# An antibody Fv against a formylmethanofuran dehydrogenase subunit E domain-containing protein

The target, from a candidate division WOR-3 bacterium, whose residues appear without a prefix: MNNRQLANARNFHGHLGPWLVIGMRAGSYARRRFKCSPFELTATVLCPAKPPVRCIIDGIQLSSGCTMGKGNIHHKITNRSCQVQFTHRRHQLKLTVRPEVFQLLQQVPSDRTAIAAFRVARLPFQRLFLVKPQPKNAV

The starting Fv, with heavy (H:) and light (L:) chains each numbered sequentially: VH: EVQLVQSGAEVKKPGESLRISCKGSGYTFTIYYITWVRQMPGKGLEWMGRIYPYDSDTNYSPSFQGHVTISADKSISTAYLQWSSLKASDTAMYYCARDNIIYEHTLQYWGQGTLVTVSS VL: DIQMTQSPSSLSASVGDRVTITCRASQSIGIELNWYQQKPGKAPKLLIYAAKILQSGVPSRFSGSGSGTDFTLTISSLQPEDFATYYCQQTTEYGPPTFGQGTKVEIK

Folding the sequences together gives this model.
């Protein structure tokens, strides 16, 4: 992610946090994977009802174009997990936040959230998410 | 449980080659860096380099660039540290360590160490 | 490379004492600093990362503080199992993640 994308996200959301960035990475991946317009994509976000994890939704809106206004993003409440399901035509992509990432981010103090956001912005994608189905020739 | 199990102690002569190993278990091997750390007798810790087994992306400390080779075989969840020609100054304890999933230089789990002794 | 300098090189203390170890970086590293404990004949053990976050399973008597160039590890009430050598490590992307030279904590 570049500095302009991070600044735009901070301006929309009000601060830069790791879950915002995780959401931006998820939506960007889905757009590259499907190579479709934002009007052809639907997102269902399975995550807790409250921040900080729920902040993933803002990141997904900014990067995927799945938005409340277009009616193509939905939230389902889960207690201790986070998964984003993207649908394009008959194809589904599931991005599950790895349990170790979920647990570690719950322990980040409030004065460390921006640093955690920069860390997750640069991590290899496979460290953040379990991807189903995996792309061809995945290692 | 996460474990890093290293190969046994080595006694070598200067000029000989050596490869030591670090086998990871209890986690998804390919998505964590494996870092090698040297500790010379009575001295502190030195970061040597690391490998990301997923794509073999490898980084070396300038102090070790060209002196050692770090590699991995992800099919058997094993990382390697290798010398083509040992020196007496290579006598040390060598640790492998696995990073935290978020903080890539934070060495969360450590192998038991491999003592390498190089003497004539 | 970023040089990390620990103070003191060694100290002697009694069980129950408050122990403070400092680490200074040759340039600002923000909060990207870890602390490790190493006992003789054993691998190091991670205590603290990101200057102040306690690793799971580490007793709460350990705490970390500081930012920029000056960092502190504190043991609020020293226990018999805390006699060890302690290392700081910077974890920035500005070069190799270098360690301090170590601080040996010995029983008085």
């Amino acid at each position: 992610m570049n500095n302009r994308q991070l600044a735009n996200a901070r301006n929309f959301h009000g601060h830069l946090g790791p879950w915002l960035v995780i959401g931006m990475r998820a939506g960007s991946y889905a757009r590259r994977r499907f190579k479709c317009s934002p009007f052809e994509l639907t997102a269902t976000v399975l995550c807790p009802a409250k921040p900080p994890v729920r902040c993933i939704i803002d990141g997904i809106q900014l990067s995927s174009g799945c938005t409340m206004g277009k009616g193509n993003i939905h939230h389902k409440i889960t207690n201790r997990s986070c998964q984003v399901q993207f649908t394009h035509r008959r194809h589904q992509l599931k991005l599950t936040v790895r349990p170790e990432v979920f647990q570690l981010l719950q322990q980040v103090p409030s004065d460390r959230t921006a640093i955690a956001a920069f860390r997750v912005a640069r991590l290899p994608f496979q460290r953040l998410f379990l991807v189903k189905p995996q792309p061809k020739n995945a290692v | 449980e996460v474990q890093l199990v290293q190969s046994g102690a080595e006694v070598k002569k200067p000029g000989e080659s050596l490869r030591i190993s670090c086998k990871g278990s209890g986690y998804t091997f390919t998505i964590y860096y494996i870092t090698w750390v040297r500790q010379m007798p009575g001295k502190g810790l030195e970061w040597m380099g690391r490998i990301y087994p997923y794509d073999s992306d490898t980084n070396y400390s300038p102090s070790f660039q060209g002196h050692v080779t770090i590699s991995a075989d992800k099919s058997i969840s094993t990382a390697y540290l290798q010398w083509s020609s040992l020196k007496a100054s290579d006598t040390a304890m060598y640790y492998c360590a696995r990073d935290n999933i978020i903080y890539e230089h934070t060495l969360q789990y450590w192998g038991q160490g491999t003592l390498v002794t190089v003497s004539s | 490379d970023i040089q990390m300098t620990q103070s003191p090189s060694s100290l002697s203390a009694s069980v129950g004492d408050r122990v403070t170890i400092t680490c200074r970086a040759s340039q600002s590293i923000g909060i990207e600093l870890n602390w490790y404990q190493q006992k003789p004949g054993k691998a190091p053990k991670l205590l603290i990362y990101a200057a102040k976050i306690l690793q799971s399973g580490v007793p709460s008597r350990f705490s970390g503080s500081g930012s920029g160039t000056d960092f502190t590890l504190t043991i609020s009430s020293l226990q018999p199992e805390d006699f060890a050598t302690y290392y700081c490590q910077q974890t920035t992307e500005y070069g190799p993640p270098t360690f301090g030279q170590g601080t040996k904590v010995e029983i008085k």

All structures and binding effects here are model predictions, so experiments might show something different.

## CDR-L2 and the loops around H:Y52

Q: L:A51, in CDR-L2, only grazes R112 in a target loop. Should L:A51D be avoided?

A: No, it boosts predicted binding, and this design becomes the current lead. The aspartate forms a salt bridge with R112, and that charge pairing is the likely benefit. Elsewhere, H:I102 trades L105 for V120, L:T91 gains a backbone hydrogen bond to R119, and H:Y32 and H:R98 let go of E100.

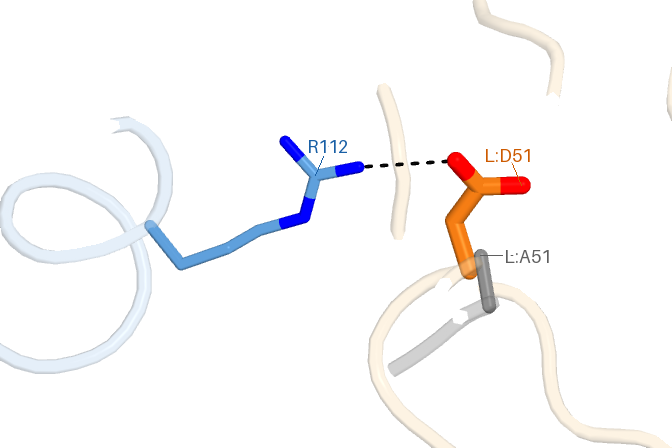
L:A51D beside R112, with the old side chain in gray, the new one in orange and the target in blue. The close-ups each come from a single predicted structure, whose polar contacts are dashed; the discussion ignores those that don't recur across predictions.

Q: H:Y33, in CDR-H1, lightly touches P124 and R127. H:Y52, in CDR-H2, rests against P124, Q126 and R127 and hydrogen-bonds to Q126. Would H:Y33E/H:Y52Q make the binder better?

A: Probably not; predicted binding looks far worse, and the lead stays. The glutamate only brushes R127, without a salt bridge, and the glutamine only brushes P124. Losing the broad ring of H:Y52 is a plausible cause, though either replacement could contribute.

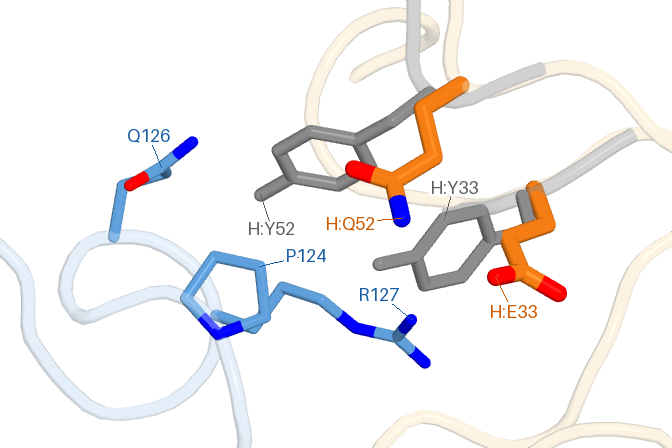
H:Y33E and H:Y52Q with P124, Q126 and R127.

Q: H:Y52 covers P124, Q126 and R127, while L:I31, in CDR-L1, lies against R112 and I115. Give a verdict on H:Y52H/L:I31W: tighter, looser, or same binding?

A: Far looser, by prediction, so neither is kept. No reliable bound arrangement emerges from which to read new contacts. Histidine may be too short to stand in for tyrosine, or tryptophan too bulky for its site.

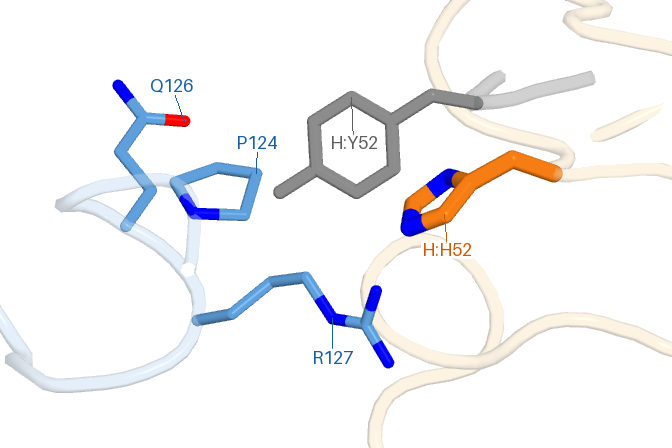
H:Y52H with P124, Q126 and R127.

## CDR-H3 and its surroundings

Q: H:I102, in CDR-H3, nestles against the helical residues V101 and L104, as well as V120. L:K52, in CDR-L2, touches P109 and the like-charged R112 and forms a salt bridge with D111. Assess whether H:I102W/L:K52Q damages binding to the target.

A: It does; predicted binding suffers badly, and the lead is unchanged. The model cannot place this design with confidence. Tryptophan may overfill the hydrophobic patch, and glutamine, although it removes a repulsion from R112, cannot form the salt bridge with D111.

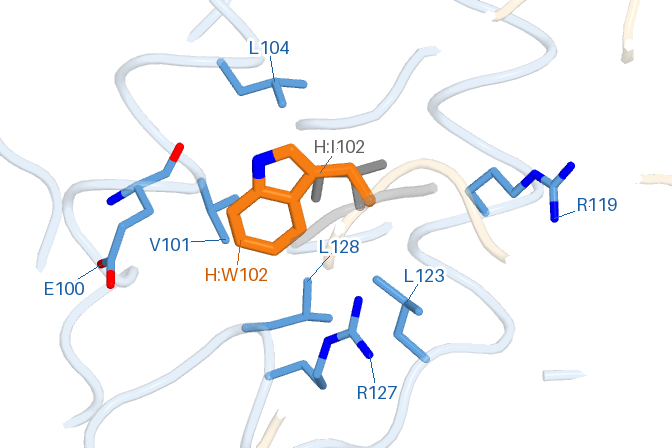
H:I102W laid onto the earlier design's pose, among target residues including V101, L104, R119 and L123.

Q: H:Y103, next along CDR-H3, leans on L104 and R119. Does H:Y103D leave binding unchanged?

A: No, predicted binding falls sharply, and the replacement is dropped. The binding geometry becomes uncertain. An acid near R119 might seem attractive, but this position probably needs a large side chain that can cover both leucine and the arginine's aliphatic stem.

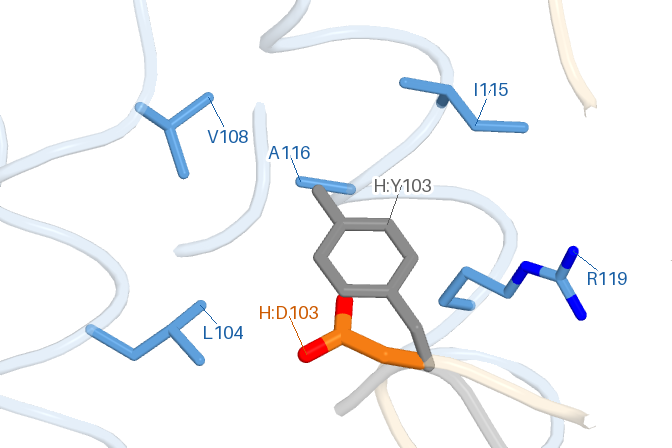
H:Y103D laid onto the earlier design's pose, near L104, V108, I115, A116 and R119.

Q: The framework residue L:Y49 just reaches L104, and L:D51 pairs with R112. Should L:Y49R/L:D51E be avoided?

A: Yes, predicted binding drops steeply, so the lead stands. There is no trustworthy model of the complex. The arginine may be unwelcome near a leucine on an already basic surface, or the longer glutamate may misplace its charge; this pair cannot distinguish the two.

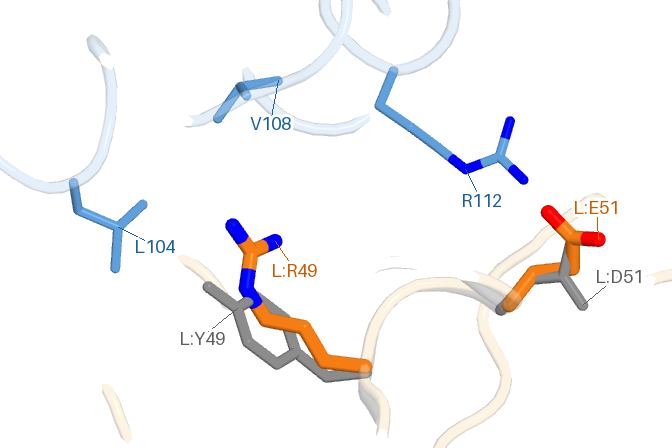
L:Y49R and L:D51E laid onto the earlier design's pose, with L104, V108 and R112.

Q: H:Y33 skims P124 and R127. H:I101, in CDR-H3, sits against E100, V101 and R127, with a backbone hydrogen bond to R127. Would H:Y33F/H:I101F make the binder better?

A: Probably not; it looks far worse in the prediction and is set aside. H:F33 packs more fully on P124 and R127, and H:F101 adds L104 to the old contacts. However, H:Y52 stops packing against Q126 and R127, and H:N100 loses its backbone hydrogen bond to R127. The local gains may come at the cost of the neighbors' fit.

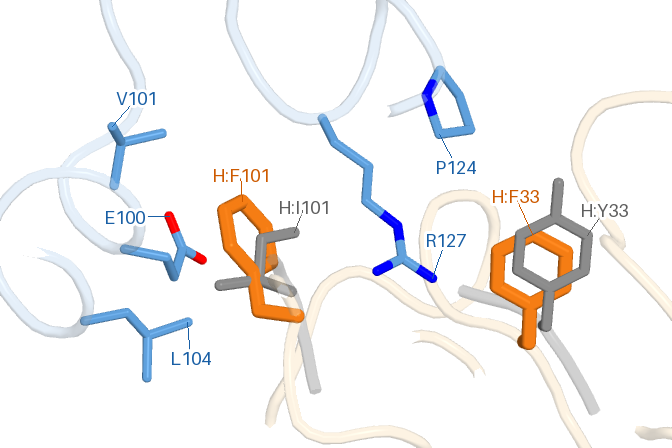
H:Y33F and H:I101F with E100, V101, L104, P124 and R127.

## CDR-H2 and the third loop of each chain

Q: Neither H:D55, in CDR-H2, nor L:G95, in CDR-L3, makes lasting contact with the target. Give a verdict on H:D55N/L:G95P: tighter, looser, or same binding?

A: Tighter, by prediction, and both replacements enter the current lead. The new residues also make no lasting contact, and L:E93 loses its packing and salt bridge with R122, so the contacts do not explain the gain. Proline might stiffen CDR-L3, but neither replacement is tested alone.

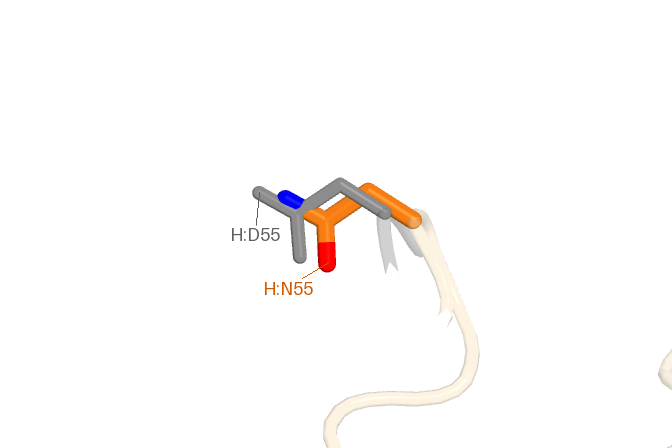
H:D55N, with no target residue close enough to be drawn.

Q: H:I101 contacts E100, V101 and R127. Assess whether H:I101V damages binding to the target.

A: It does; predicted binding suffers, and isoleucine stays. Valine keeps the backbone hydrogen bond to R127 but no longer packs against that residue. H:Y52 loosens from Q126 and R127 and H:Y103 leaves L104, while H:Y32 and H:Y54 gain contacts. Isoleucine's extra carbon may help seat R127, and the phenylalanine design is consistent with a site that is particular about size.

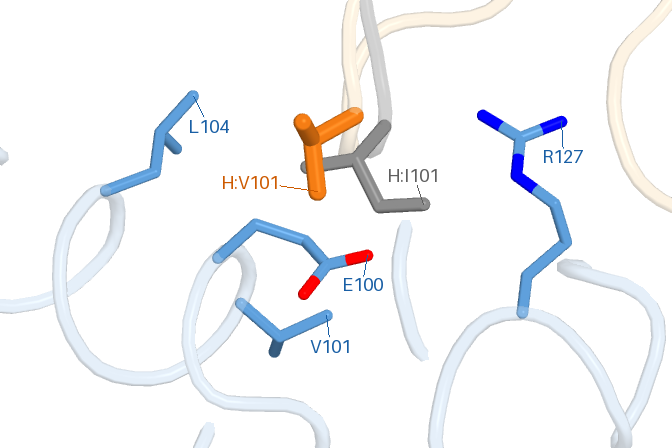
H:I101V with E100, V101, L104 and R127.

Q: H:Y52 lies across P124, Q126 and R127, and H:Y103 across L104 and R119. Does H:Y52E/H:Y103G leave binding unchanged?

A: No, predicted binding goes down a long way, and both tyrosines are retained. The design has no dependable docking position. Removing rings from separate patches probably costs too much packing, and an acid near R127 does not rescue it.

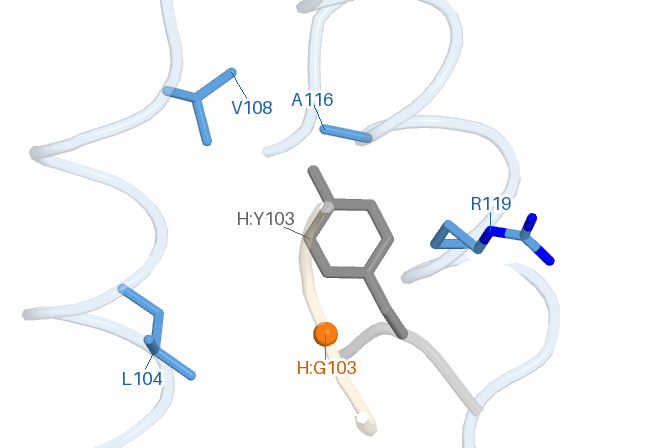
H:Y103G with L104, V108, A116 and R119.

Q: H:Y54, in CDR-H2, rests on Q126. Should H:Y54G be avoided?

A: Yes, predicted binding drops heavily, and the lead stays. Glycine makes no stable contact, and H:Y52 also loses its packing on Q126. At L123, H:I102 gains a contact while H:E104 loses one. The H:Y54 ring probably helps hold its neighbor against the target, and glycine may also make the loop floppier.

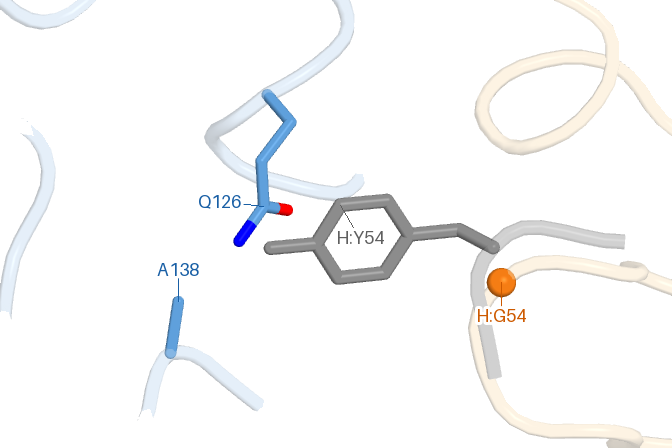
H:Y54G with Q126 and A138.

Q: In the current lead, H:I102 touches V101, L104, L105, R119 and V120, and H:Y52 still covers P124, Q126 and R127. Would H:Y52S/H:I102P make the binder better?

A: Probably not; the prediction is far worse, and neither is adopted. How this design would sit on the target is unclear. Serine lacks tyrosine's reach, while proline may bend CDR-H3 and leave the hydrophobic patch poorly filled.

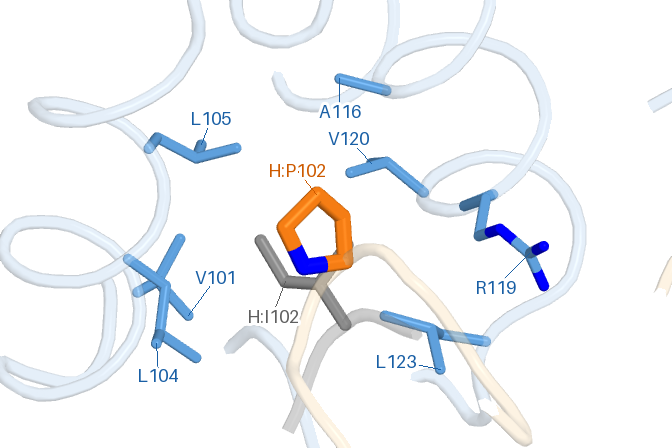
H:I102P among target residues including V101, L104, L105, R119 and V120.

## CDR-L1

Q: L:I29 has no persistent target contact, while L:I31 lies against R112 and I115. Give a verdict on L:I29K/L:I31L: tighter, looser, or same binding?

A: Tighter in the model, making this design the current lead. Neither new residue holds a contact with the target. H:Y32 regains its hydrogen bond to E100 and L:Y49 forms one with Q107, while H:I31 loses its backbone bond to R127, H:I102 leaves V120 and H:Y103 leaves L104. A small shift of the whole Fv may be responsible, but these mixed changes give no clear explanation.

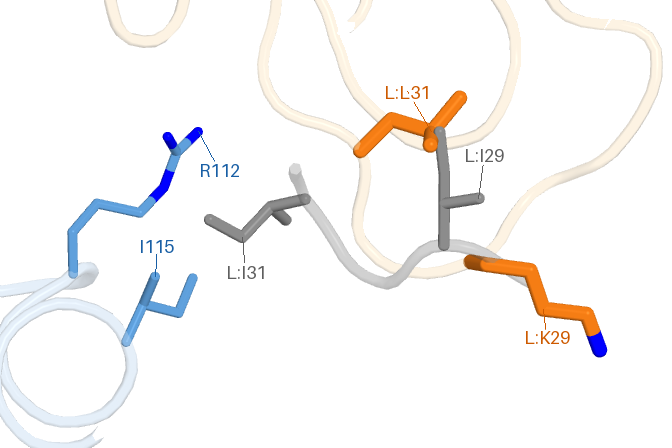
L:I29K and L:I31L with R112 and I115.

Q: H:Y52 packs on P124, Q126 and R127 and hydrogen-bonds to Q126. L:E32 forms salt bridges with R112 and R119. Assess whether H:Y52A/L:E32W damages binding to the target.

A: It does; predicted binding suffers greatly, and the lead stands. Alanine loses touch with the target, and tryptophan lies against R112, I115 and R119 without the charge pairing. H:I102 and H:Y103 come off R119 and L:Y49 off Q107, despite new backbone hydrogen bonds elsewhere. The lost ring, the lost charge or both could be responsible.

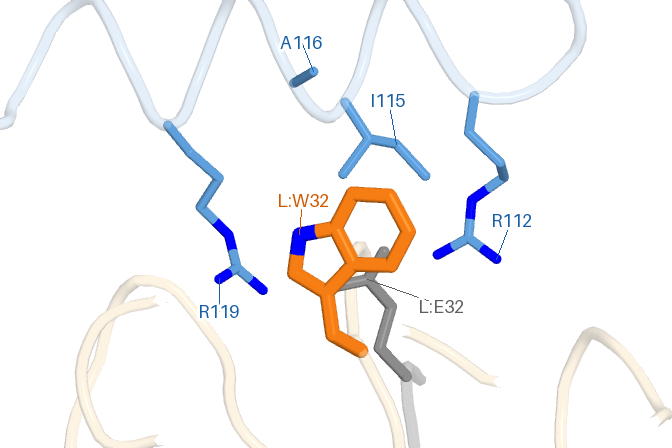
L:E32W with R112, I115, A116 and R119.

## The whole interface

The best design carries H:D55N/L:I29K/L:I31L/L:A51D/L:G95P. It is predicted to bind far better than the start, with a confidently modelled interface.

Its sequence: VH: EVQLVQSGAEVKKPGESLRISCKGSGYTFTIYYITWVRQMPGKGLEWMGRIYPYNSDTNYSPSFQGHVTISADKSISTAYLQWSSLKASDTAMYYCARDNIIYEHTLQYWGQGTLVTVSS VL: DIQMTQSPSSLSASVGDRVTITCRASQSKGLELNWYQQKPGKAPKLLIYADKILQSGVPSRFSGSGSGTDFTLTISSLQPEDFATYYCQQTTEYPPPTFGQGTKVEIK

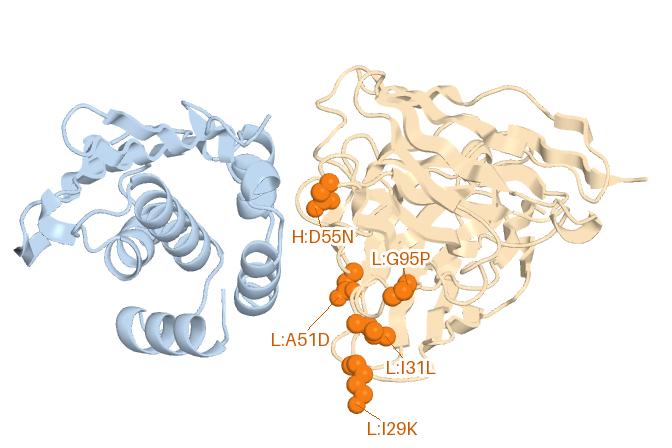
The final complex, with the target in pale blue, the binder in pale orange and side chains that differ from the start as orange spheres.

Around P124, Q126 and R127, the predictions favor tyrosines at H:52 and H:54. Removing the H:Y54 side chain is costly by itself. Every design replacing H:Y52 also fares far worse, though each carries a second replacement. R127 is further held by a salt bridge from H:D99 and backbone hydrogen bonds from H:N100 and H:I101.

Against V101, L104, L105 and R119, they favor hydrophobic packing from CDR-H3: isoleucines at H:101 and H:102, and tyrosine at H:103. At the edge of this patch, H:Y32 hydrogen-bonds to E100 and L:Y49 to Q107.

Facing R112 and R119, they favor acids at L:D51 and L:E32, with L:K52 answering D111. The aspartate is the only gain traced to a single replacement.

The predictions argue against trading interface tyrosines for small or charged residues, even beside an arginine, and against shortening H:I101. Designs that add bulky rings at H:101, H:102, L:31 or L:32 also fare poorly, although paired replacements leave the blame uncertain.